The starting design is a 66-residue, three-helix minibinder against a DUF5329 domain-containing protein from Gammaproteobacteria.

Target: MNKYLMISVMLLISFGARATDNLQQEVTHLLNFVKSSSCIFIRNGDEHSAKDAAKHIQRKYEHYEDDIQTAEQFIELSATKSTMSGDIYHVKCNGVKQTSQGWLTNELYRFRAQQENLQPSNAAG

Starting design: MPIPPEESRIVQRIERFLRRQAARLERRGFSKREIYRIQRRLLRRLRRRYGLSDDEYYYLVYVIIA

The predicted pose of the binder on its target:
């Protein structure tokens, strides 16, 4: 009775491979989204360029990498708030200020929706 | 064998001191921005005094206080 074993193995392999590839792809996209933006990034009362914000987020990502298994965890641990003070990071784009966590989460969902539209399989059983 | 900076004994002592200092300054009415600037300046001094490696210093600055 090997079809249930093969299905389980295929599901585990697909899940693990997709999760790993999706995480790296999603983190890379989000870092590029920050870096290429024309926004001002606000942390600890100071304004920072997109390049500075991307470098800061990357350094936090490097330290938390073992604790990050999803892009949501990447955002929470690397781009949301000061570890010491809990000061919430903000971004201002075209005069509109919002939290960095909200801004990046919206882009993550937009990116995921875009990727689903590029995969022609319709999940038919 | 390099030790991750969060496992460094001197980094752990500095981090505990910074957490206590932030709490004291907050009770005295300092803003989060003021506390950050005090601690950033202190960390530059502690880097020289204790010879912190780049990994230790950047962890305290970018991961902990920023």
């Amino acid at each position: 009775m090997n079809k249930y074993l093969m299905i389980s193995v295929m599901l585990l392999i697909s899940f693990g491979a997709r999760a790993t590839d999706n995480l790296q792809q999603e983190v890379t996209h989000l870092l590029n989204f920050v870096k290429s933006s024309s926004c001002i990034f606000i942390r600890n009362g100071d304004e920072h360029s997109a390049k500075d914000a991307a470098k800061h987020i990357q350094r936090k990502y490097e330290h938390y990498e073992d604790d990050i298994q999803t892009a949501e965890q990447f955002i929470e641990l690397s781009a949301t708030k000061s570890t010491m003070s809990g000061d919430i990071y903000h971004v201002k784009c075209n005069g509109v200020k919002q939290t960095s966590q909200g801004w990046l989460t919206n882009e993550l969902y937009r990116f995921r929706a875009q990727q689903e539209n590029l995969q022609p399989s319709n999940a038919a059983g | 064998m390099p030790i991750p900076p969060e496992e460094s004994r001197i980094v752990q002592r500095i981090e505990r001191f910074l957490r206590r200092q932030a709490a004291r300054l907050e009770r005295r009415g300092f803003s989060k921005r003021e506390i950050y600037r005090i601690q950033r300046r202190l960390l530059r001094r502690l880097r020289r005094r204790y010879g912190l490696s780049d990994d230790e210093y950047y962890y305290l600055v970018y991961v902990i206080i920023a």

Every structure and binding effect described here is computed, not measured. Target residues are always labelled as such; all others are the binder's.

Helix 1 rests on target M84, helix 2 lies along target N44 to D46, and helix 3 meets target H56, R59, K60 and H63. The C-terminal backbone hydrogen-bonds to the target's S82 to M84 loop. Each mutant is made from the template, the best design so far.

## Mutant 1

Y36H+Q39F+Y59D replaces tyrosines lying against target N44 and H63, and a glutamine grazing target M84. Predicted binding is reduced. H36 hydrogen-bonds to target N44, F39 meets target M84 and D59 pairs with target R59, but R37 loses its salt bridge to target D46. Giving up the Y59 ring may outweigh the gains.

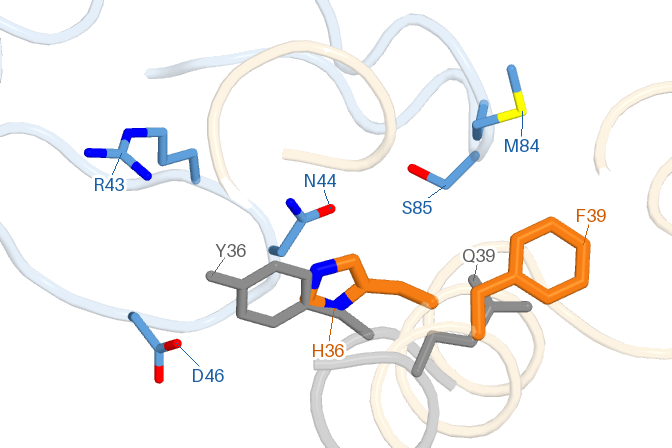
Y36H+Q39F near target N44 and M84, with old side chains gray, new ones orange and target residues blue. Each close-up shows one of several predicted models, with close polar atoms joined by dashes; some don't hold up in repeat predictions, and the text doesn't count them.

## Mutant 2

In K32N+Q39W+I64W, the lysine starts against target S85 and D87, and the other two at target M84. The combination reduces predicted binding. Both tryptophans contact target M84 while I65 loses it, suggesting crowding, and N32 only skims target S85.

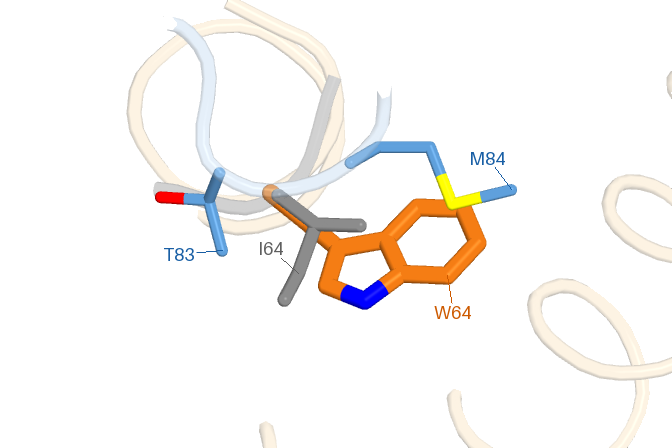
I64W beside target T83 and M84.

## Mutant 3

R19F+Y36N+I65N changes two residues touching target M84 and the tyrosine on target N44. Predicted binding is greatly reduced, and no reliable complex emerges. Lost nonpolar packing at 36 or 65 is a possible cause.

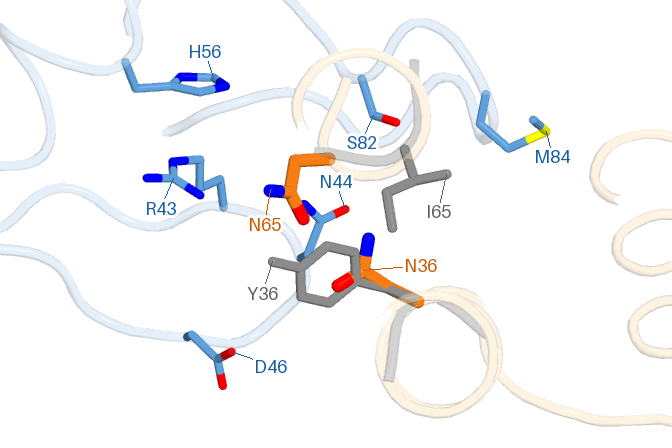
I65N+Y36N laid onto the earlier design's pose, near target N44, S82 and M84.

## Mutant 4

Y62I+I65L alters side chains resting on target H56 and R59 (Y62) and target M84 (I65). Predicted binding is improved, and this becomes the template. Both new residues keep the old packing partners and backbone hydrogen bonds, so the contacts do not explain the gain.

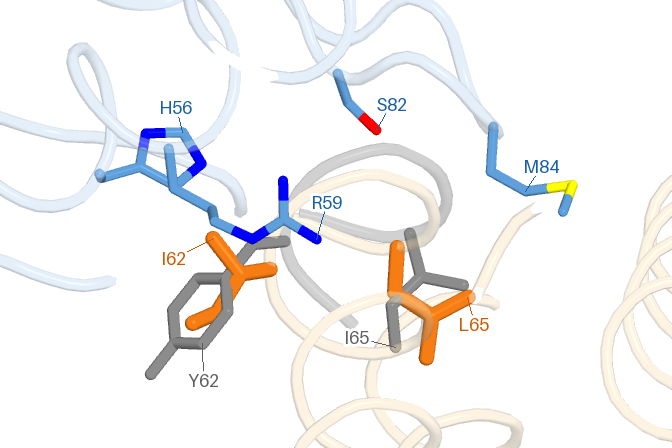
Y62I+I65L with target H56, R59, S82 and M84.

## Mutant 5

A66H replaces the terminal alanine, whose backbone bonds to target N44 and Y89. This alone sharply reduces predicted binding, leaving the binder's placement uncertain. The terminus probably lacks room for a ring.

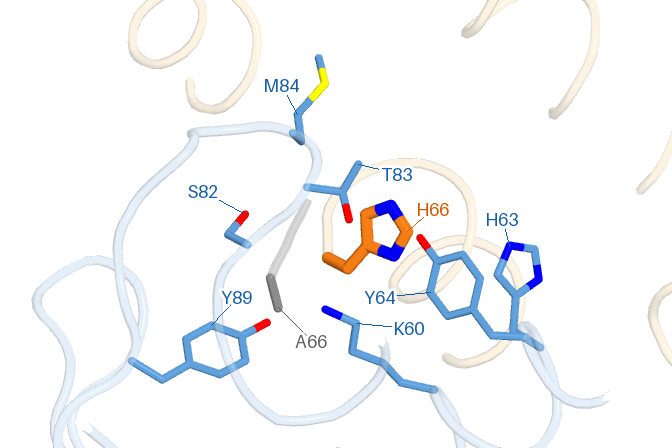
A66H among target K60, S82, T83 and Y89.

## Mutant 6

E15D+Y59I changes a glutamate at the fringe of target M84 and the tyrosine on target H63. Predicted binding is reduced. D15 stays peripheral, while I59 hardly reaches target H63, making lost ring packing the likelier cause.

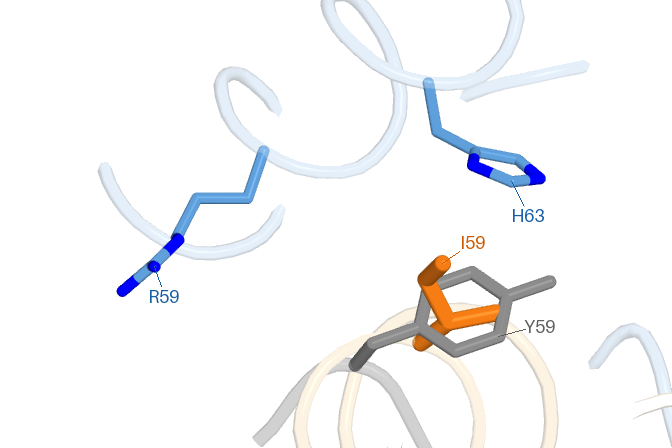
Y59I beside target R59 and H63.

## Mutant 7

L18E+K32I+Y36R involves a leucine brushing target M84, a lysine bonded to the target S85 backbone, and the tyrosine on target N44. Predicted binding is strongly reduced. With no dependable structure, a penalty from the new charges at 18 and 36 is only a guess.

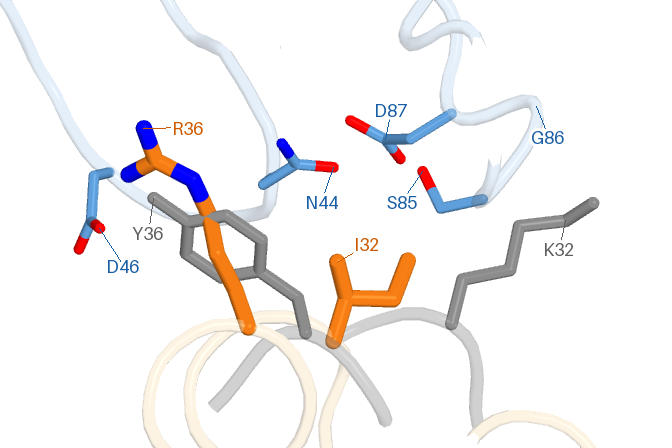
K32I+Y36R near target N44, S85 and D87.

## Mutant 8

R37H replaces an arginine salt-bridged to target D46. It improves predicted binding and is carried forward. H37 hydrogen-bonds to the target N44 backbone, and E6 now pairs with target R59 and bonds to target H63, though L65 loses its bond to target S82. The shorter side chain may let the binder seat more favorably.

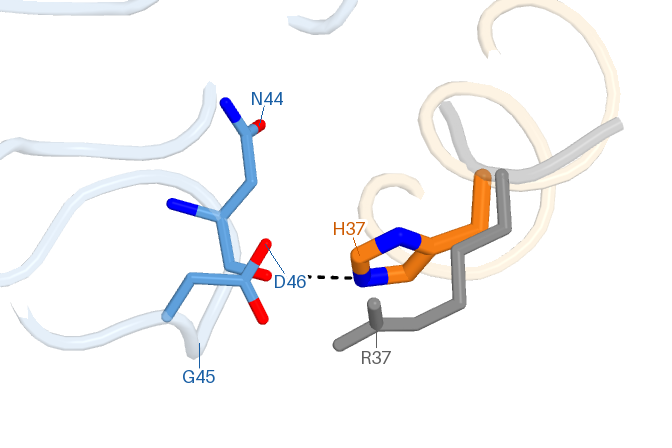
R37H beside target N44, G45 and D46.

## Mutant 9

Q39Y+L65M+A66L changes two neighbors of target M84 and the alanine whose backbone now bonds to target K60, S82 and Y89. Predicted binding is greatly reduced, with no convincing binding mode. As with A66H, terminal bulk is suspect, although it is not isolated here.

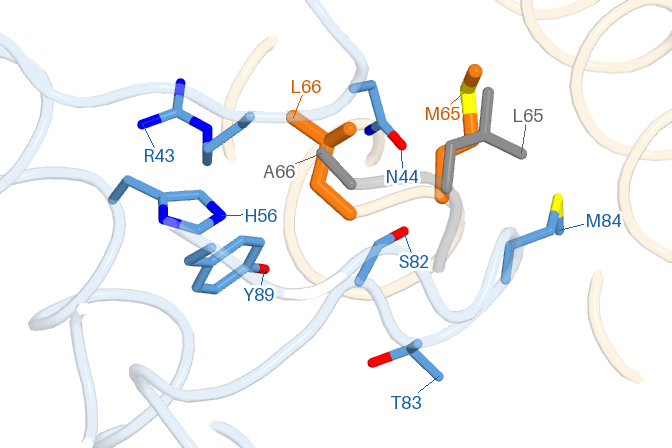
A66L+L65M near target S82, M84 and Y89.

## Mutant 10

Y36N+V63E+L65F replaces residues lying on target N44 (Y36), target R59 and H63 (V63), and target M84 (L65). The result is severely reduced predicted binding, and the complex cannot be modelled reliably. Burying a charge at 63 could be costly, as could either other replacement.

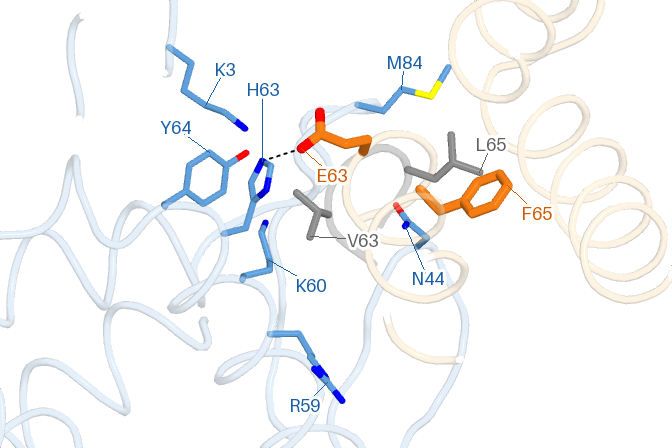
V63E+L65F with target R59, K60, H63 and M84.

## Mutant 11

K32T+Y59F+L65H alters contacts with target S85 to D87, target H63 and target M84, respectively. Predicted binding is greatly reduced. T32 meets target N44 and D87, and F59 stays on target H63. H65 and A22 no longer pack against target M84 and E6 loses its polar links, which together plausibly explain the drop.

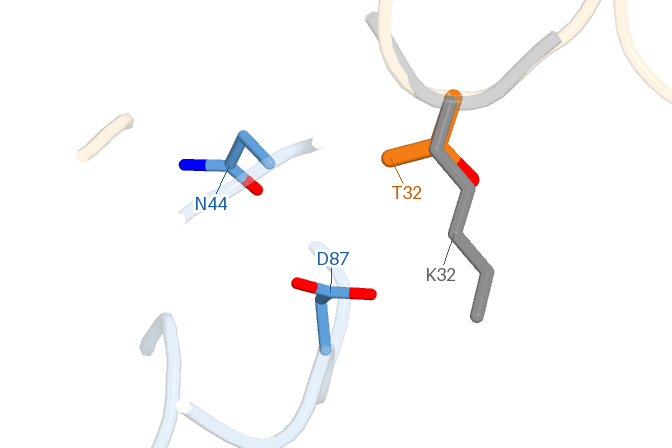
K32T near target N44 and D87, with the old binder laid onto the new pose.

## Mutant 12

Y59F removes only the hydroxyl from the ring against target H63. Predicted binding is reduced. The ring contact survives, but the E6 salt bridge to target R59 and the A66 bond to target K60 disappear. The hydroxyl may help organize this polar patch.

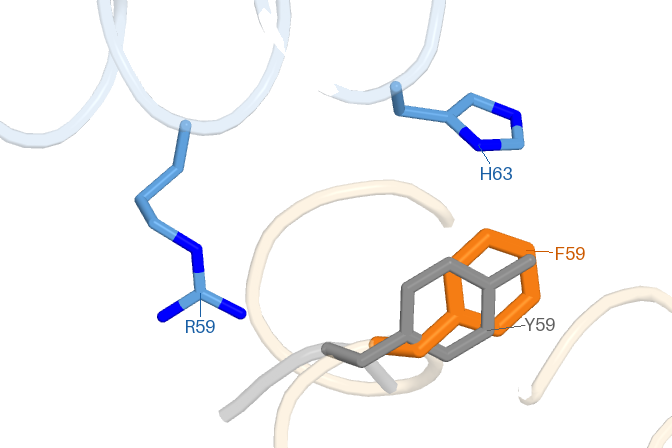
Y59F beside target R59 and H63.

## Mutant 13

K32H+Y59F+V61T changes the lysine along target S85 to D87, the tyrosine on target H63, and a valine with no consistent target partner. Together they greatly reduce predicted binding. Contacts mostly persist and do not account for so large a loss; threonine might destabilize helix 3.

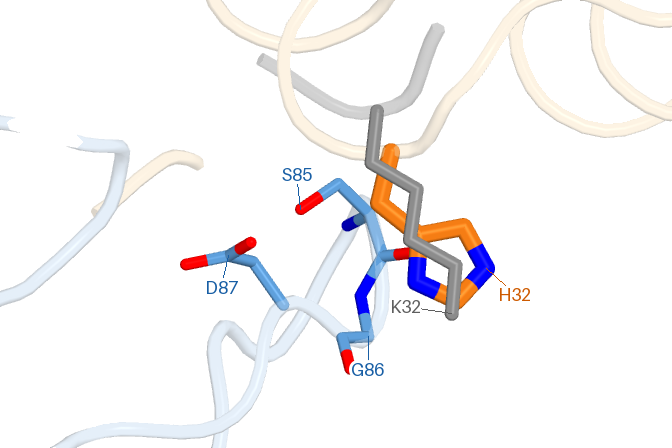
K32H alongside target S85, G86 and D87.

## Mutant 14

Q21N+Q39N+A66G shortens a glutamine outside the interface, another grazing target M84, and the alanine bonded to target K60, S82 and Y89. Predicted binding is improved, and all three enter the template. G66 keeps the bond to target K60 and pairs backbone to backbone with target T83, while L18 settles against target M84. A small, flexible terminus fits the earlier results at 66, but its contribution is not isolated.

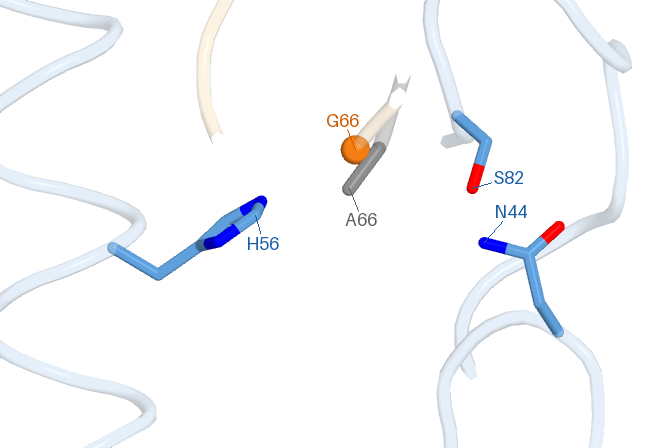
A66G with target N44, H56 and S82.

## Mutant 15

R19I+K32P+Y58E replaces an arginine on target M84, a lysine on target S85 and a tyrosine without lasting target contact. The set improves predicted binding and is kept. I19 leaves the interface, P32 stays on target S85, and E58 forms a salt bridge with target K55. That pairing may help, and proline may suit the beginning of helix 2.

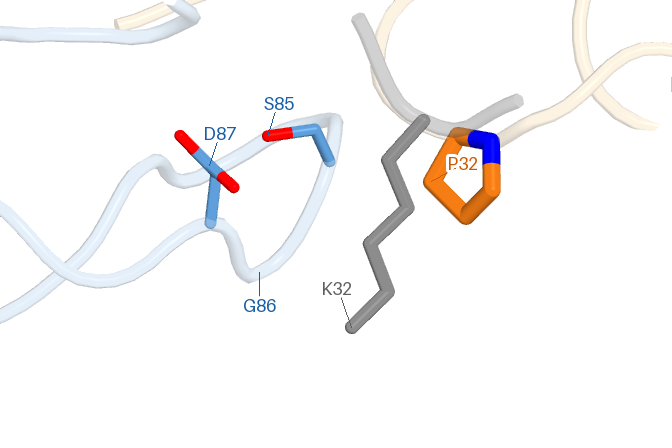
K32P alongside target S85, G86 and D87.

## Mutant 16

E6G+E58D+I62Y changes the glutamates paired with target R59 and K55, and the isoleucine against target H56 and R59. Predicted binding is sharply reduced. D58 pairs with target K55 and R59, and Y62 bonds to target D52, but G6 loses hold of the target. Losing E6 may outweigh the new bonds, and I62Y also undoes part of mutant 4.

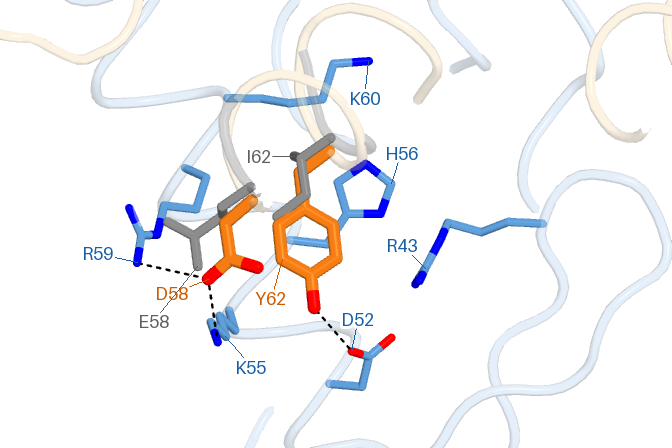
I62Y+E58D with target D52, K55, H56 and R59.

## Mutant 17

In P32V+N39T+I64N, the proline starts on target S85, and the other two lightly touch target M84. Predicted binding is greatly reduced. T39 packs against target M84, but V32 only brushes that loop, and E6 trades its bonds for a position near the like-charged target E62. The binder seems to shift unfavorably.

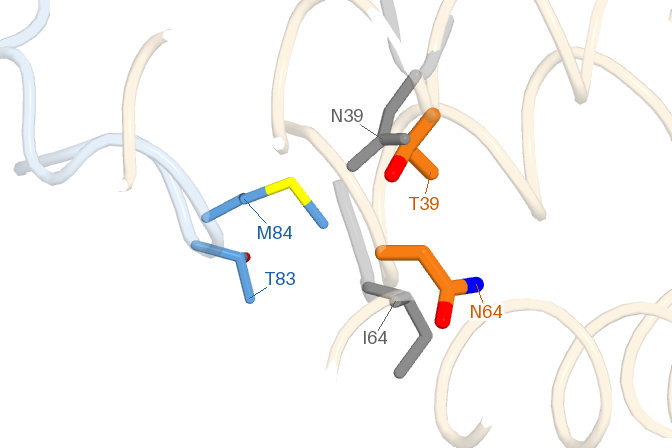
I64N+N39T beside target T83 and M84.

## Mutant 18

L18F+N39H+E58Q replaces two residues at the edge of target M84 and the glutamate paired with target K55. These strongly reduce predicted binding. F18 and H39 add no packing, Q58 lies against target R59, and the salt bridges from positions 58 and 6 are gone. Weaker charge pairing is a likely contributor.

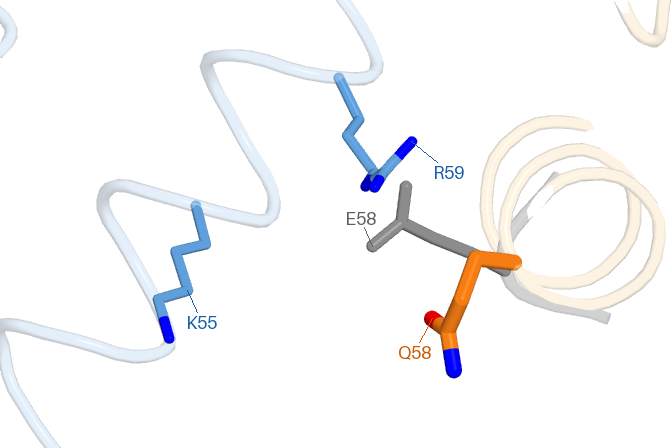
E58Q near target K55 and R59.

## What the target wants

The best design is mutant 15, whose predicted binding is greatly improved over the start. It carries R19I+Q21N+K32P+R37H+Q39N+Y58E+Y62I+I65L+A66G.

Final design: MPIPPEESRIVQRIERFLIRNAARLERRGFSPREIYHINRRLLRRLRRRYGLSDDEYEYLVIVILG

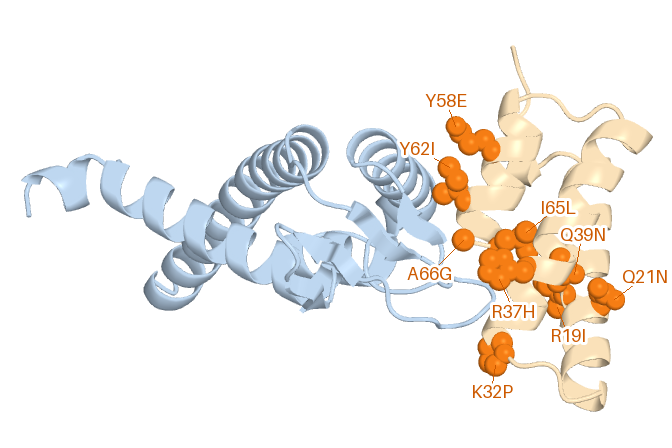
The final complex, with the target pale blue, the binder pale orange and side chains that differ from the start as orange spheres.

The predictions favor a C-terminus that fits closely into the target's loops: leucine at 65 against target M84, supported by A22, and glycine at 66, its backbone bonded to target S82 and Y89. Along the target helix, they favor compact nonpolar I62 and V63 beside Y59, with glutamates at 6 and 58 pairing with target R59 and K55. On helix 2, they favor Y36 and H37 at target N44 and proline at 32 against target S85, while R33 pairs with target D87.

The predictions argue against bulk at 66, polar or aromatic residues at 65, aromatic residues at 39, replacing Y59, and removing the charge at 6 or 58. Only R37H, A66H and Y59F are tested alone, so the other preferences are inferred from combinations and modelled contacts.